Scientist: The target is a DUF3168 domain-containing protein: MATLQDSGRIALAKAIAAQPLYMAYGRGLPAWDATPEPEPTTATTLVDEIGRRLVTAVQYVVPHAGGEIELPDGSRYTASAQPSKWLHARWTFDYADAAGETVREIGVFIGGAMQAGLPAGQRYFDAAQVAQPGDFYTMERVVAFVRSASTRQVQEFVLPF

The starting design is a 79-residue minibinder: SDDEDDKFLEIKKVKVDEDKIRIFFTFKGRNYIAVYYKKSKLLKVYRSSGFLYFSYAEGTELYKKLDKLLRRRIRELFQ

Predicted structure:
């Protein structure tokens, strides 16, 4: 029986780290406010994407009891200068990003590409500005919230490989 | 009413550290983690799906509701 080695897991993490990572917000369906639906396992898109935000920061990390990165469950990590089998990713949605929209779905896309001719340095893209959607990695359906134009919103993950 | 949703909040585990309290709970069929910082009295709420966590912005309706319910539960557990 074949056994995935640590060097293979590191190669996977490197392959993902070499691609743009987008976090997408979606409107979902208003009916979910009364009748929630569970997350699918076979979807390739959000139901009604508002837009997506290019990852703000990505770094390799390793588990470390005294590490500077603490996840909500209390597990701790420290930054690694060398590739590892864990990626720490952060997305910062700025004041204008999805402002005023009602969000019911959150997803992460690996790769993809935006339409040509967009302003240099643009980091948040309306759904219509997405040329190639990339690969739908993970998603979550959430109780509806309205994106406030007066706050920034930070999302963080440690992706294990 | 404000108390109707309390019945949907089920605490699964509580971890108490020197500087914070972590509450693992379900609410309406979904897993969450709340982190209460003892000094600042700041509360943060995260949706949990194993290694991936989605944080909710303060001021959202979900956050406001969970903040109210969780602070009540913290008072009951530690007073």
């Amino acid at each position: 029986m074949a056994t995935l080695q640590d060097s293979g897991r590191i190669a996977l993490a490197k392959a993902i780290a070499a691609q743009p990572l987008y976090m997408a917000y979606g409107r979902g369906l208003p009916a979910w406010d009364a009748t929630p639906e569970p997350e699918p396992t076979t979807a390739t898109t959000l139901v009604d994407e508002i837009g997506r935000r290019l990852v703000t920061a990505v770094q390799y990390v390793v588990p470390h009891a005294g590490g500077e990165i603490e996840l909500p469950d209390g597990s701790r990590y420290t930054a690694s200068a060398q590739p590892s089998k864990w990626l720490h990713a952060r997305w910062t949605f700025d004041y204008a990003d999805a402002a005023g929209e009602t969000v019911r779905e959150i997803g992460v896309f690996i790769g993809g590409a935006m339409q040509a001719g967009l302003p240099a340095g643009q980091r948040y893209f309306d759904a219509a500005q997405v040329a190639q959607p990339g690969d739908f990695y993970t998603m979550e359906r959430v109780v509806a919230f309205v994106r406030s134009a007066s706050t920034r919103q930070v999302q963080e993950f440690v992706l294990p490989f | 009413s404000d108390d109707e949703d309390d019945k949907f909040l089920e605490i699964k585990k509580v971890k108490v550290d020197e500087d914070k309290i972590r509450i693992f709970f379900t609410f309406k069929g979904r897993n969450y983690i709340a982190v209460y910082y003892k000094k600042s009295k700041l509360l943060k709420v995260y949706r949990s799906s194993g290694f991936l966590y989605f944080s909710y912005a303060e001021g959202t309706e979900l956050y406001k509701k969970l903040d109210k319910l969780l602070r009540r539960r913290i008072r009951e557990l530690f007073q």

Where do they meet?

Colleague: Mostly along the binder's strands. These cover the target's Glu70 to Gly74, where acidic residues flank Leu71 and Pro72, and a largely nonpolar target surface including Ile106, Val142, Val143 and Phe157. Every structure and binding effect here is computed, not measured.

Scientist: Is p.Ser48Ala a downgrade from the starting design?

Colleague: No, it is predicted to be a lateral move. Neither side chain at this position in binder strand 4 makes steady target contact. Ser48 stays.

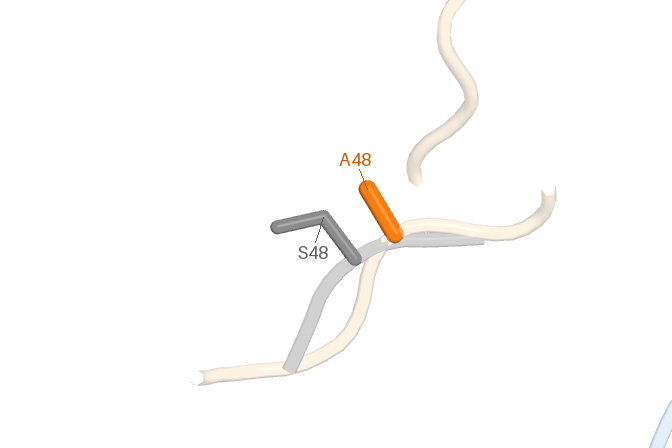
Close-up of p.Ser48Ala, old side chain gray and new orange, with no target residue near enough to appear in blue. Dashes in these pictures mark polar contacts in a single prediction; the text goes by what most predictions agree on, which may be fewer bonds.

Scientist: Does p.Leu62Phe undermine what the design already does well?

Colleague: No, predicted binding improves, and Phe62 is carried forward. Both residues reach from helix 2 to target Val143, but a ring may cover that nonpolar side chain better. The gain comes despite binder Arg30 losing its links to target Glu37 and Glu39.

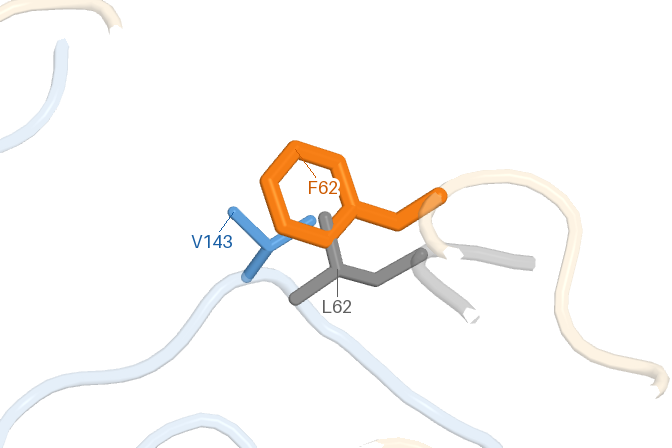
Close-up of p.Leu62Phe with target Val143.

Scientist: What's the verdict on p.Lys20Arg?

Colleague: Unfavourable, with weaker predicted binding, so Lys20 stays in strand 2. Either residue forms a salt bridge with target Glu70, leaving the loss unexplained.

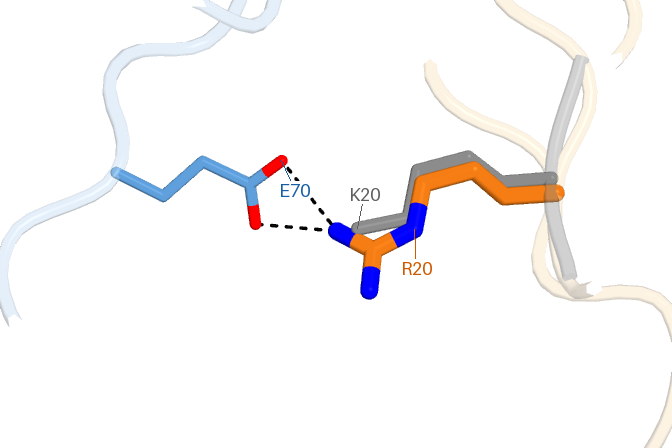
Close-up of p.Lys20Arg with target Glu70.

Scientist: Is p.Tyr53Gln a predicted gain-of-binding candidate?

Colleague: No, it is modelled as neutral. In strand 5, tyrosine lies against target Leu71, Pro72 and Asp73, hydrogen bonding to the last. With glutamine the binder shifts, and this residue meets target Val142 and Val143 instead, hydrogen bonding to the latter's backbone. The exchange may balance out. Tyr53 stays.

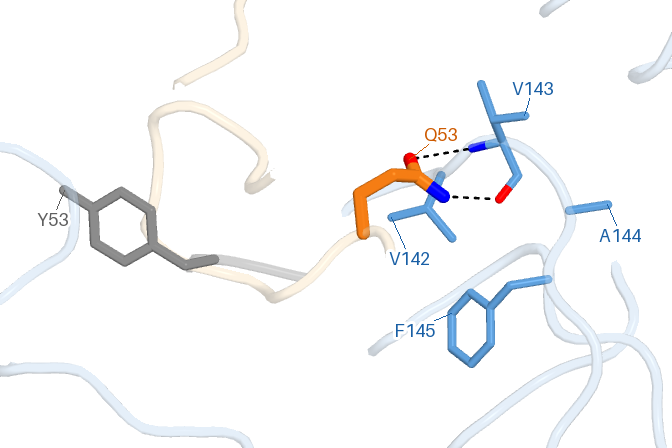
Close-up of p.Tyr53Gln near target Val142 to Phe145, with the old binder laid onto the new pose.

Scientist: Can I order p.Ile33Phe/p.Val35Met without expecting to lose binding?

Colleague: No, predicted binding drops sharply, and neither is kept. Both new strand 3 residues touch target Pro72, but binder positions 33 and 24 lose target Asp73, and binder Arg22 loses its salt bridge to target Glu70. Added bulk may disturb this patch, though neither substitution can be singled out.

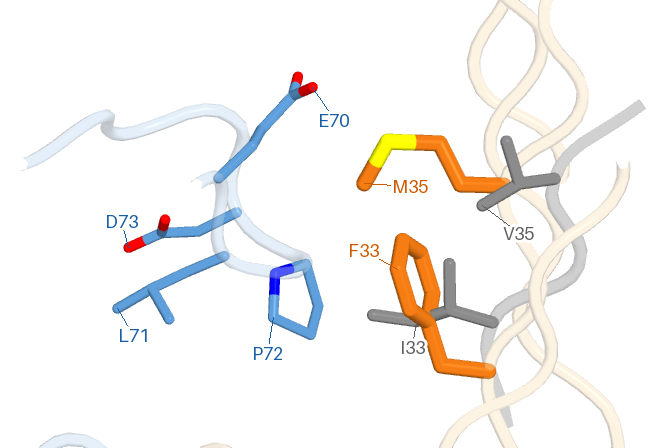
Close-up of p.Ile33Phe/p.Val35Met with target Glu70 to Asp73.

Scientist: Judge p.Lys15Arg: does predicted binding drop?

Colleague: No, it holds steady in the prediction. From strand 1, either side chain only grazes target Asp73, and the charge is unchanged. Lys15 stays.

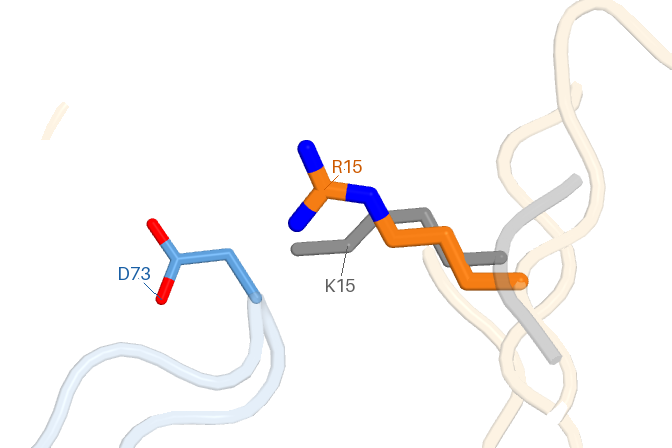
Close-up of p.Lys15Arg with target Asp73.

Scientist: Is p.Phe24Leu/p.Phe62Trp a downgrade from the best design so far?

Colleague: Yes, a large predicted downgrade, so both are dropped. Leucine in strand 2 loses the contact that binder Phe24 makes with target Asp73, while tryptophan still meets target Val143. The shorter reach at 24, the bulk at 62, or both could be responsible.

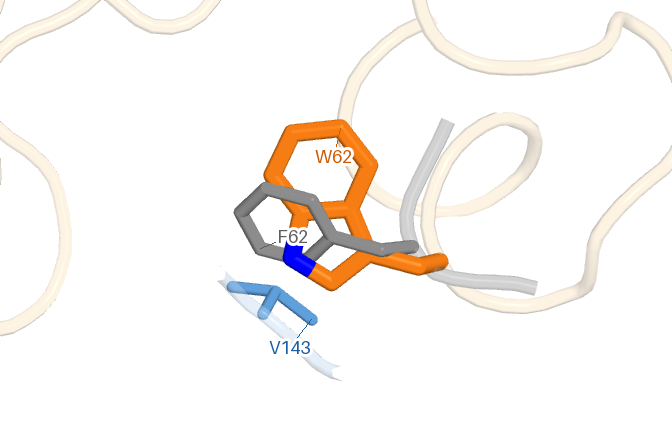
Close-up of p.Phe62Trp with target Val143.

Scientist: Does p.Ile33Phe/p.Phe51Pro undermine the design?

Colleague: Yes, severely in the prediction, and neither is kept. Binder Ile33 normally touches target Pro72 and Asp73, and binder loop residue Phe51 rests against target Tyr137, Thr138, Phe157, Leu159 and Pro160. Proline removes that aromatic surface and restricts the backbone, but this candidate cannot be placed reliably, so its contacts are unknown.

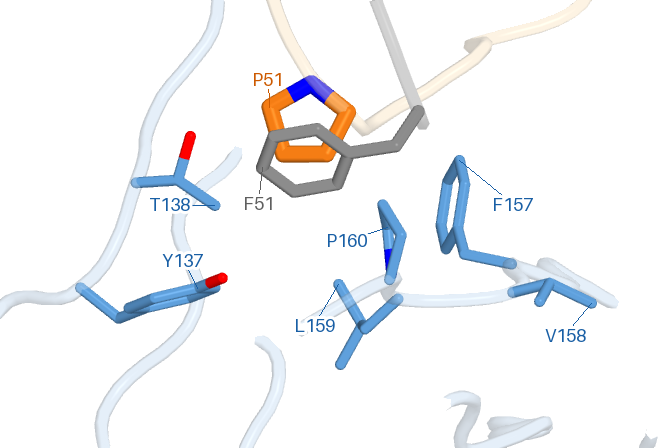
Close-up of p.Phe51Pro with target Tyr137, Thr138 and Phe157 to Pro160.

Scientist: What's the verdict on p.Tyr53Ser/p.Phe62Leu?

Colleague: Unfavourable, with weaker computed binding, so both are set aside. Serine gives up tyrosine's hold on target Leu71 to Asp73, merely brushing Pro72, while leucine still reaches target Val143. Either smaller side chain may bury less surface.

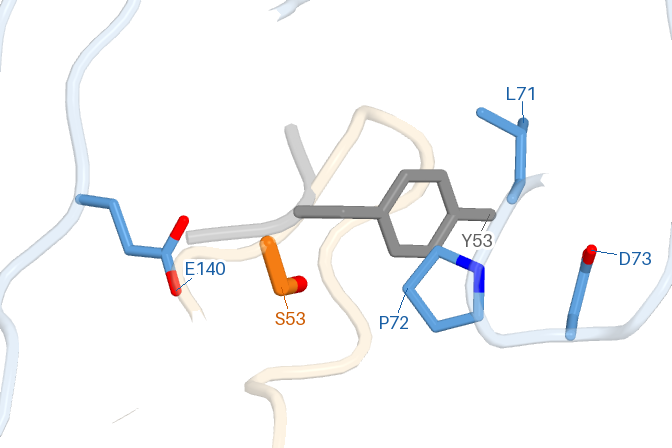
Close-up of p.Tyr53Ser with target Leu71 to Asp73 and Glu140.

Scientist: Should p.Ser48Ala/p.Ser55Ala count as a gain?

Colleague: Yes, it gains predicted binding, and both are carried forward. Binder Ser55 in strand 5 only skims target Gln153 and Gln155, whereas Ala55 makes a backbone hydrogen bond to Gln155. Binder Ala48 has no steady contact and is neutral alone in the starting design, which points tentatively to position 55.

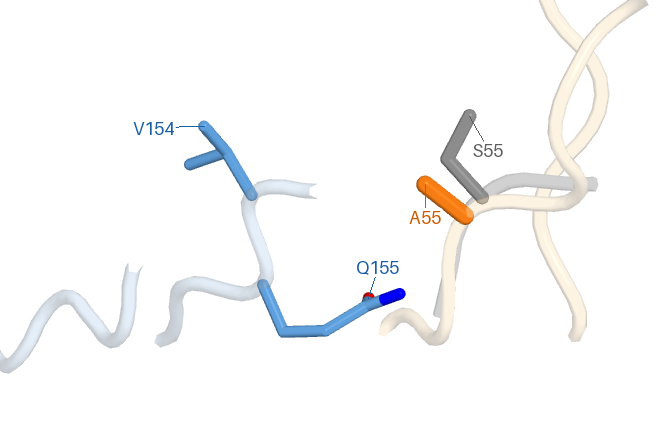
Close-up of p.Ser55Ala with target Val154 and Gln155.

Scientist: Can I order p.Phe62Leu without expecting a loss?

Colleague: No, modelled binding falls steeply, so Phe62 stays. Both residues touch target Val143, so the contacts don't explain the size of the drop, but this reversal supports the idea that the ring fits better.

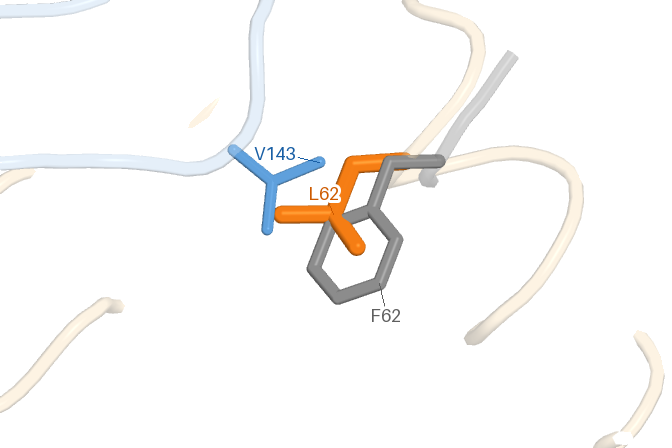
Close-up of p.Phe62Leu with target Val143.

Scientist: Judge p.Leu52Met: does computed binding drop?

Colleague: No, it is predicted to climb, and Met52 is kept. This strand 5 position retains target Thr138 and Phe157 and adds Glu140. The longer, flexible chain probably follows the surface more closely.

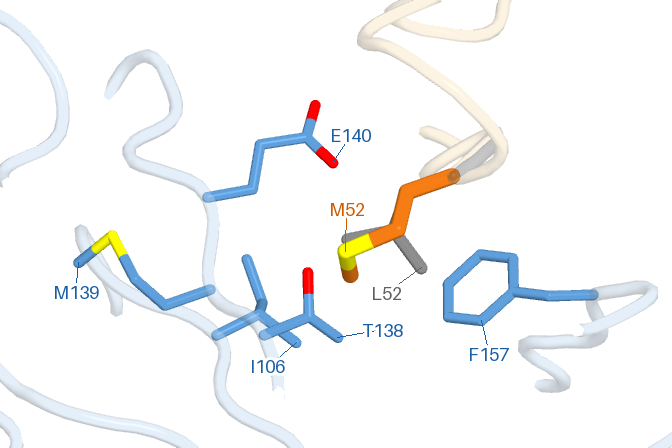
Close-up of p.Leu52Met with target Ile106, Thr138 to Glu140 and Phe157.

Scientist: Should p.Lys44Gln be considered a downgrade?

Colleague: No, the prediction is essentially a lateral move. Neither residue engages the target steadily from strand 4, which may be why removing the charge matters little. Lys44 stays.

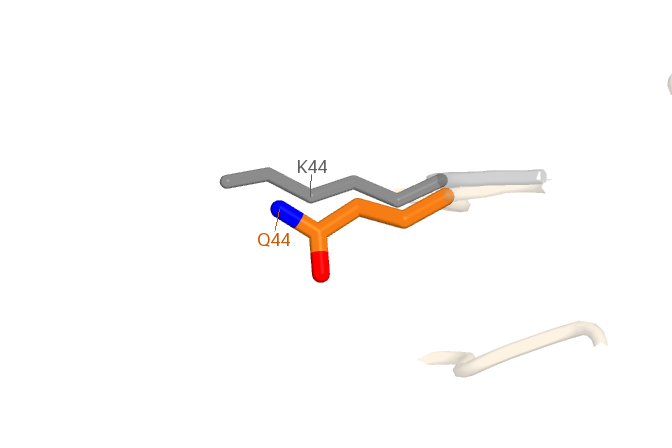
Close-up of p.Lys44Gln, with no target residue near enough to draw.

Scientist: Does p.Arg47Leu/p.Tyr53Phe undermine the best design so far?

Colleague: No, it is predicted to build on it, and both are kept. In strand 4, leucine trades arginine's salt bridges to target Glu39 and Glu140 for packing against Glu140 and Val142, while binder Arg30 picks up Glu39. Phenylalanine keeps tyrosine's contacts with target Leu71 to Asp73, minus the hydrogen bond. Nonpolar groups cost less to take out of water, which may help, but the credit can't be divided.

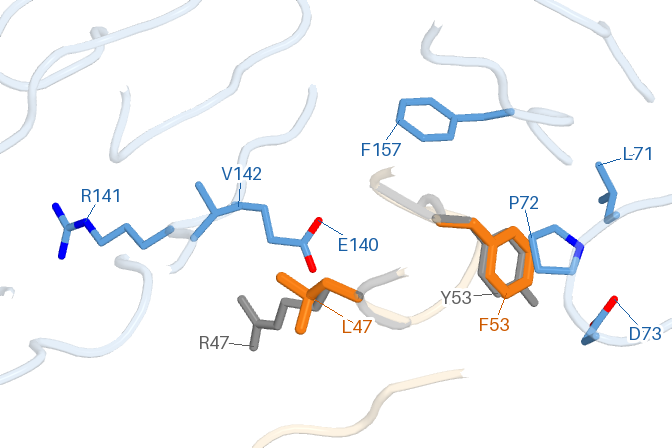
Close-up of p.Arg47Leu/p.Tyr53Phe with target Leu71 to Asp73, Glu140 to Val142 and Phe157.

Scientist: What's the verdict on p.Tyr56Trp?

Colleague: Very unfavourable, with far weaker predicted binding, so Tyr56 stays. This loop tyrosine touches target Val143 and hydrogen bonds to its backbone. Tryptophan adds contact with target Val142 but loses that bond, and binder positions 51, 52 and 54 lose some packing. The larger ring may unsettle its neighbours.

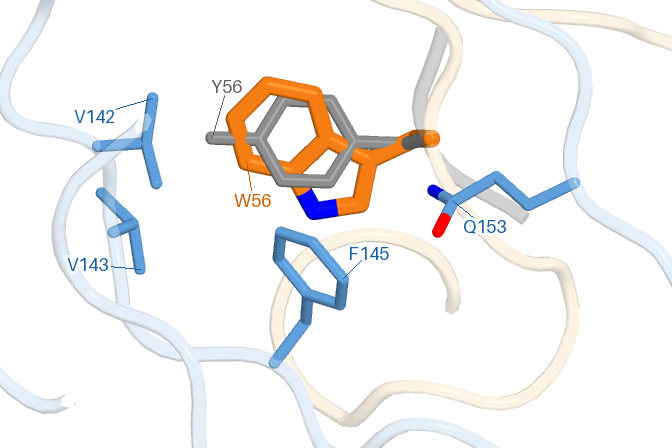
Close-up of p.Tyr56Trp with target Val142, Val143, Phe145 and Gln153.

Scientist: Is p.Arg30Tyr/p.Ala55Ile a predicted gain-of-binding candidate?

Colleague: No, the computed loss is large, and neither is kept. In strand 3, tyrosine lies along target Arg141 to Val143 but forfeits arginine's salt bridge to target Glu39 and hydrogen bond to the Arg141 backbone. Binder Ile55 keeps the backbone bond to target Gln155 and adds one to Gln153. Lost charge pairing or added bulk could outweigh those gains.

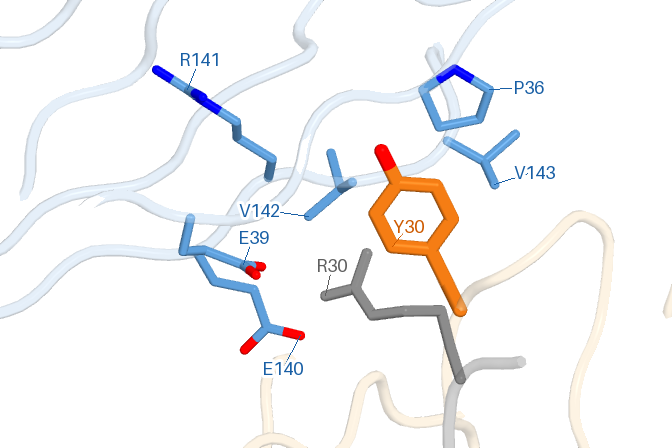
Close-up of p.Arg30Tyr with target Pro36, Glu39 and Glu140 to Val143.

Scientist: Can I order p.Phe62Asn without expecting a loss?

Colleague: No, binding is expected to drop greatly, so Phe62 stays. Asparagine hydrogen bonds to the backbone of target Ala144 but abandons Val143. A polar bond seems a poor replacement for nonpolar cover here.

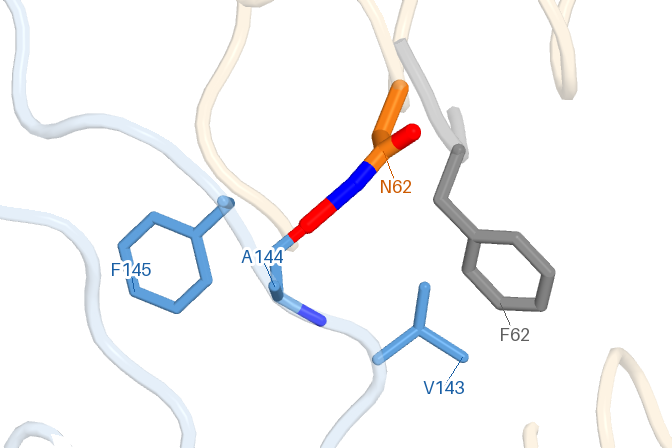
Close-up of p.Phe62Asn with target Val143 to Phe145.

Scientist: Judge p.Phe51Tyr/p.Met52Val: does predicted binding drop?

Colleague: Yes, it drops in the prediction, and neither is kept. Tyrosine retains target Pro160 but exchanges Tyr137 and Thr138 for Leu159. The shorter valine retains target Phe157 but loses Ile106 and Thr138. Either change may leave this patch less well covered.

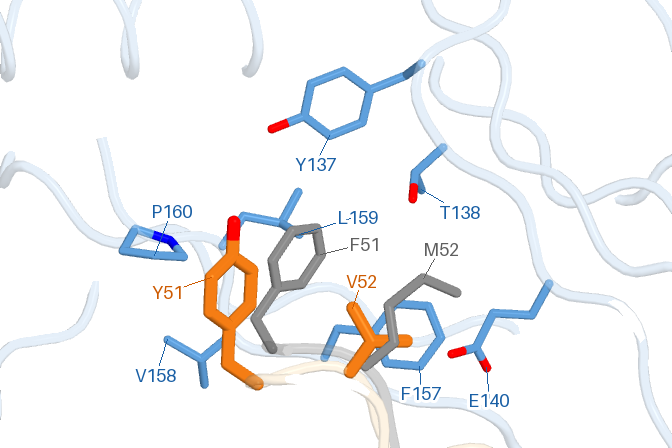
Close-up of p.Phe51Tyr/p.Met52Val with target Tyr137, Thr138, Glu140 and Phe157 to Pro160.

Scientist: Is p.Lys20Arg/p.Ile33Thr a downgrade?

Colleague: Yes, a large predicted one, so both are dropped. Arginine still pairs with target Glu70 and, like lysine, sits near the positive target Arg76. Threonine keeps target Pro72 but loses Asp73. The binder shifts, and its Arg22 and Arg30 lose their salt bridges to target Glu70 and Glu39. Since p.Lys20Arg alone is unfavourable in an earlier design, threonine may not be solely responsible.

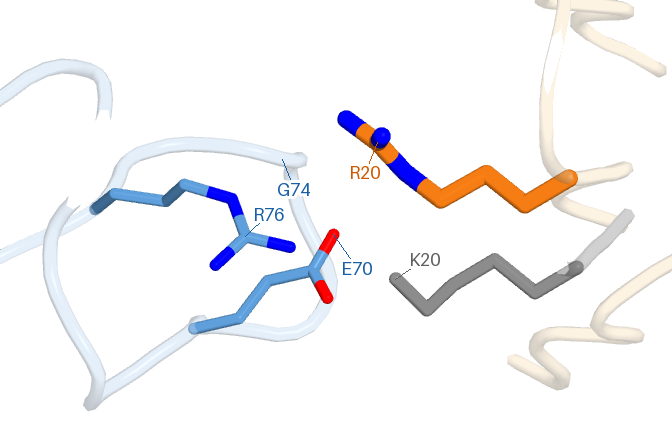
Close-up of p.Lys20Arg with target Glu70, Gly74 and Arg76.

Scientist: Which design comes out best overall?

Colleague: The one carrying p.Arg47Leu/p.Ser48Ala/p.Leu52Met/p.Tyr53Phe/p.Ser55Ala/p.Leu62Phe. Its interface is confidently modelled, and its predicted binding is far better than the starting design's. Its sequence is: SDDEDDKFLEIKKVKVDEDKIRIFFTFKGRNYIAVYYKKSKLLKVYLASGFMFFAYAEGTEFYKKLDKLLRRRIRELFQ

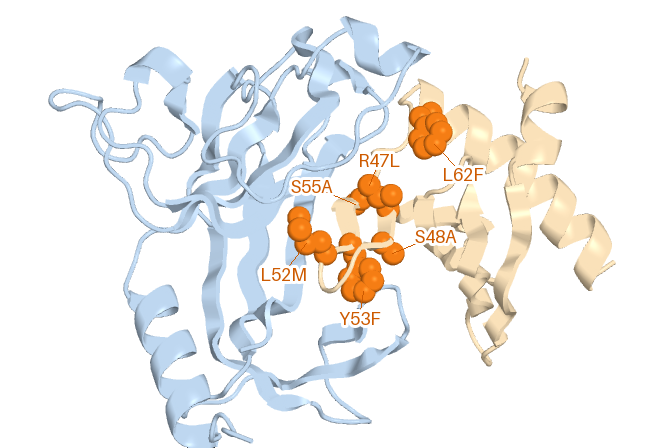
The whole final complex, target pale blue and binder pale orange, with side chains that differ from the start as orange spheres.

Scientist: What does this target want from a binder?

Colleague: The predictions favour closely fitted nonpolar side chains. The clearest cases are binder Phe62 against target Val143, where leucine and asparagine both fare worse, and binder Met52 across target Ile106, Thr138 and Phe157. Binder Leu47 and Phe53 are favoured as a pair, as are Ala48 and Ala55, the latter bonding through its backbone to target Gln155.

Around these, the favoured design keeps polar partners: binder Lys20 and Arg22 for target Glu70, binder Arg30 for target Glu39, and binder Tyr56 for the backbone of target Val143. Binder Phe24, Ile33 and Phe51 also look worth keeping, though, like Arg30, they are changed only in combination.

The predictions argue against arginine at binder position 20, tryptophan at 56 and a small polar residue at 62. Changes at 15 and 44, which hardly meet the target, bring no predicted gain. Above all, they discourage adding bulk or a hydrogen bond at the cost of existing packing and salt bridges.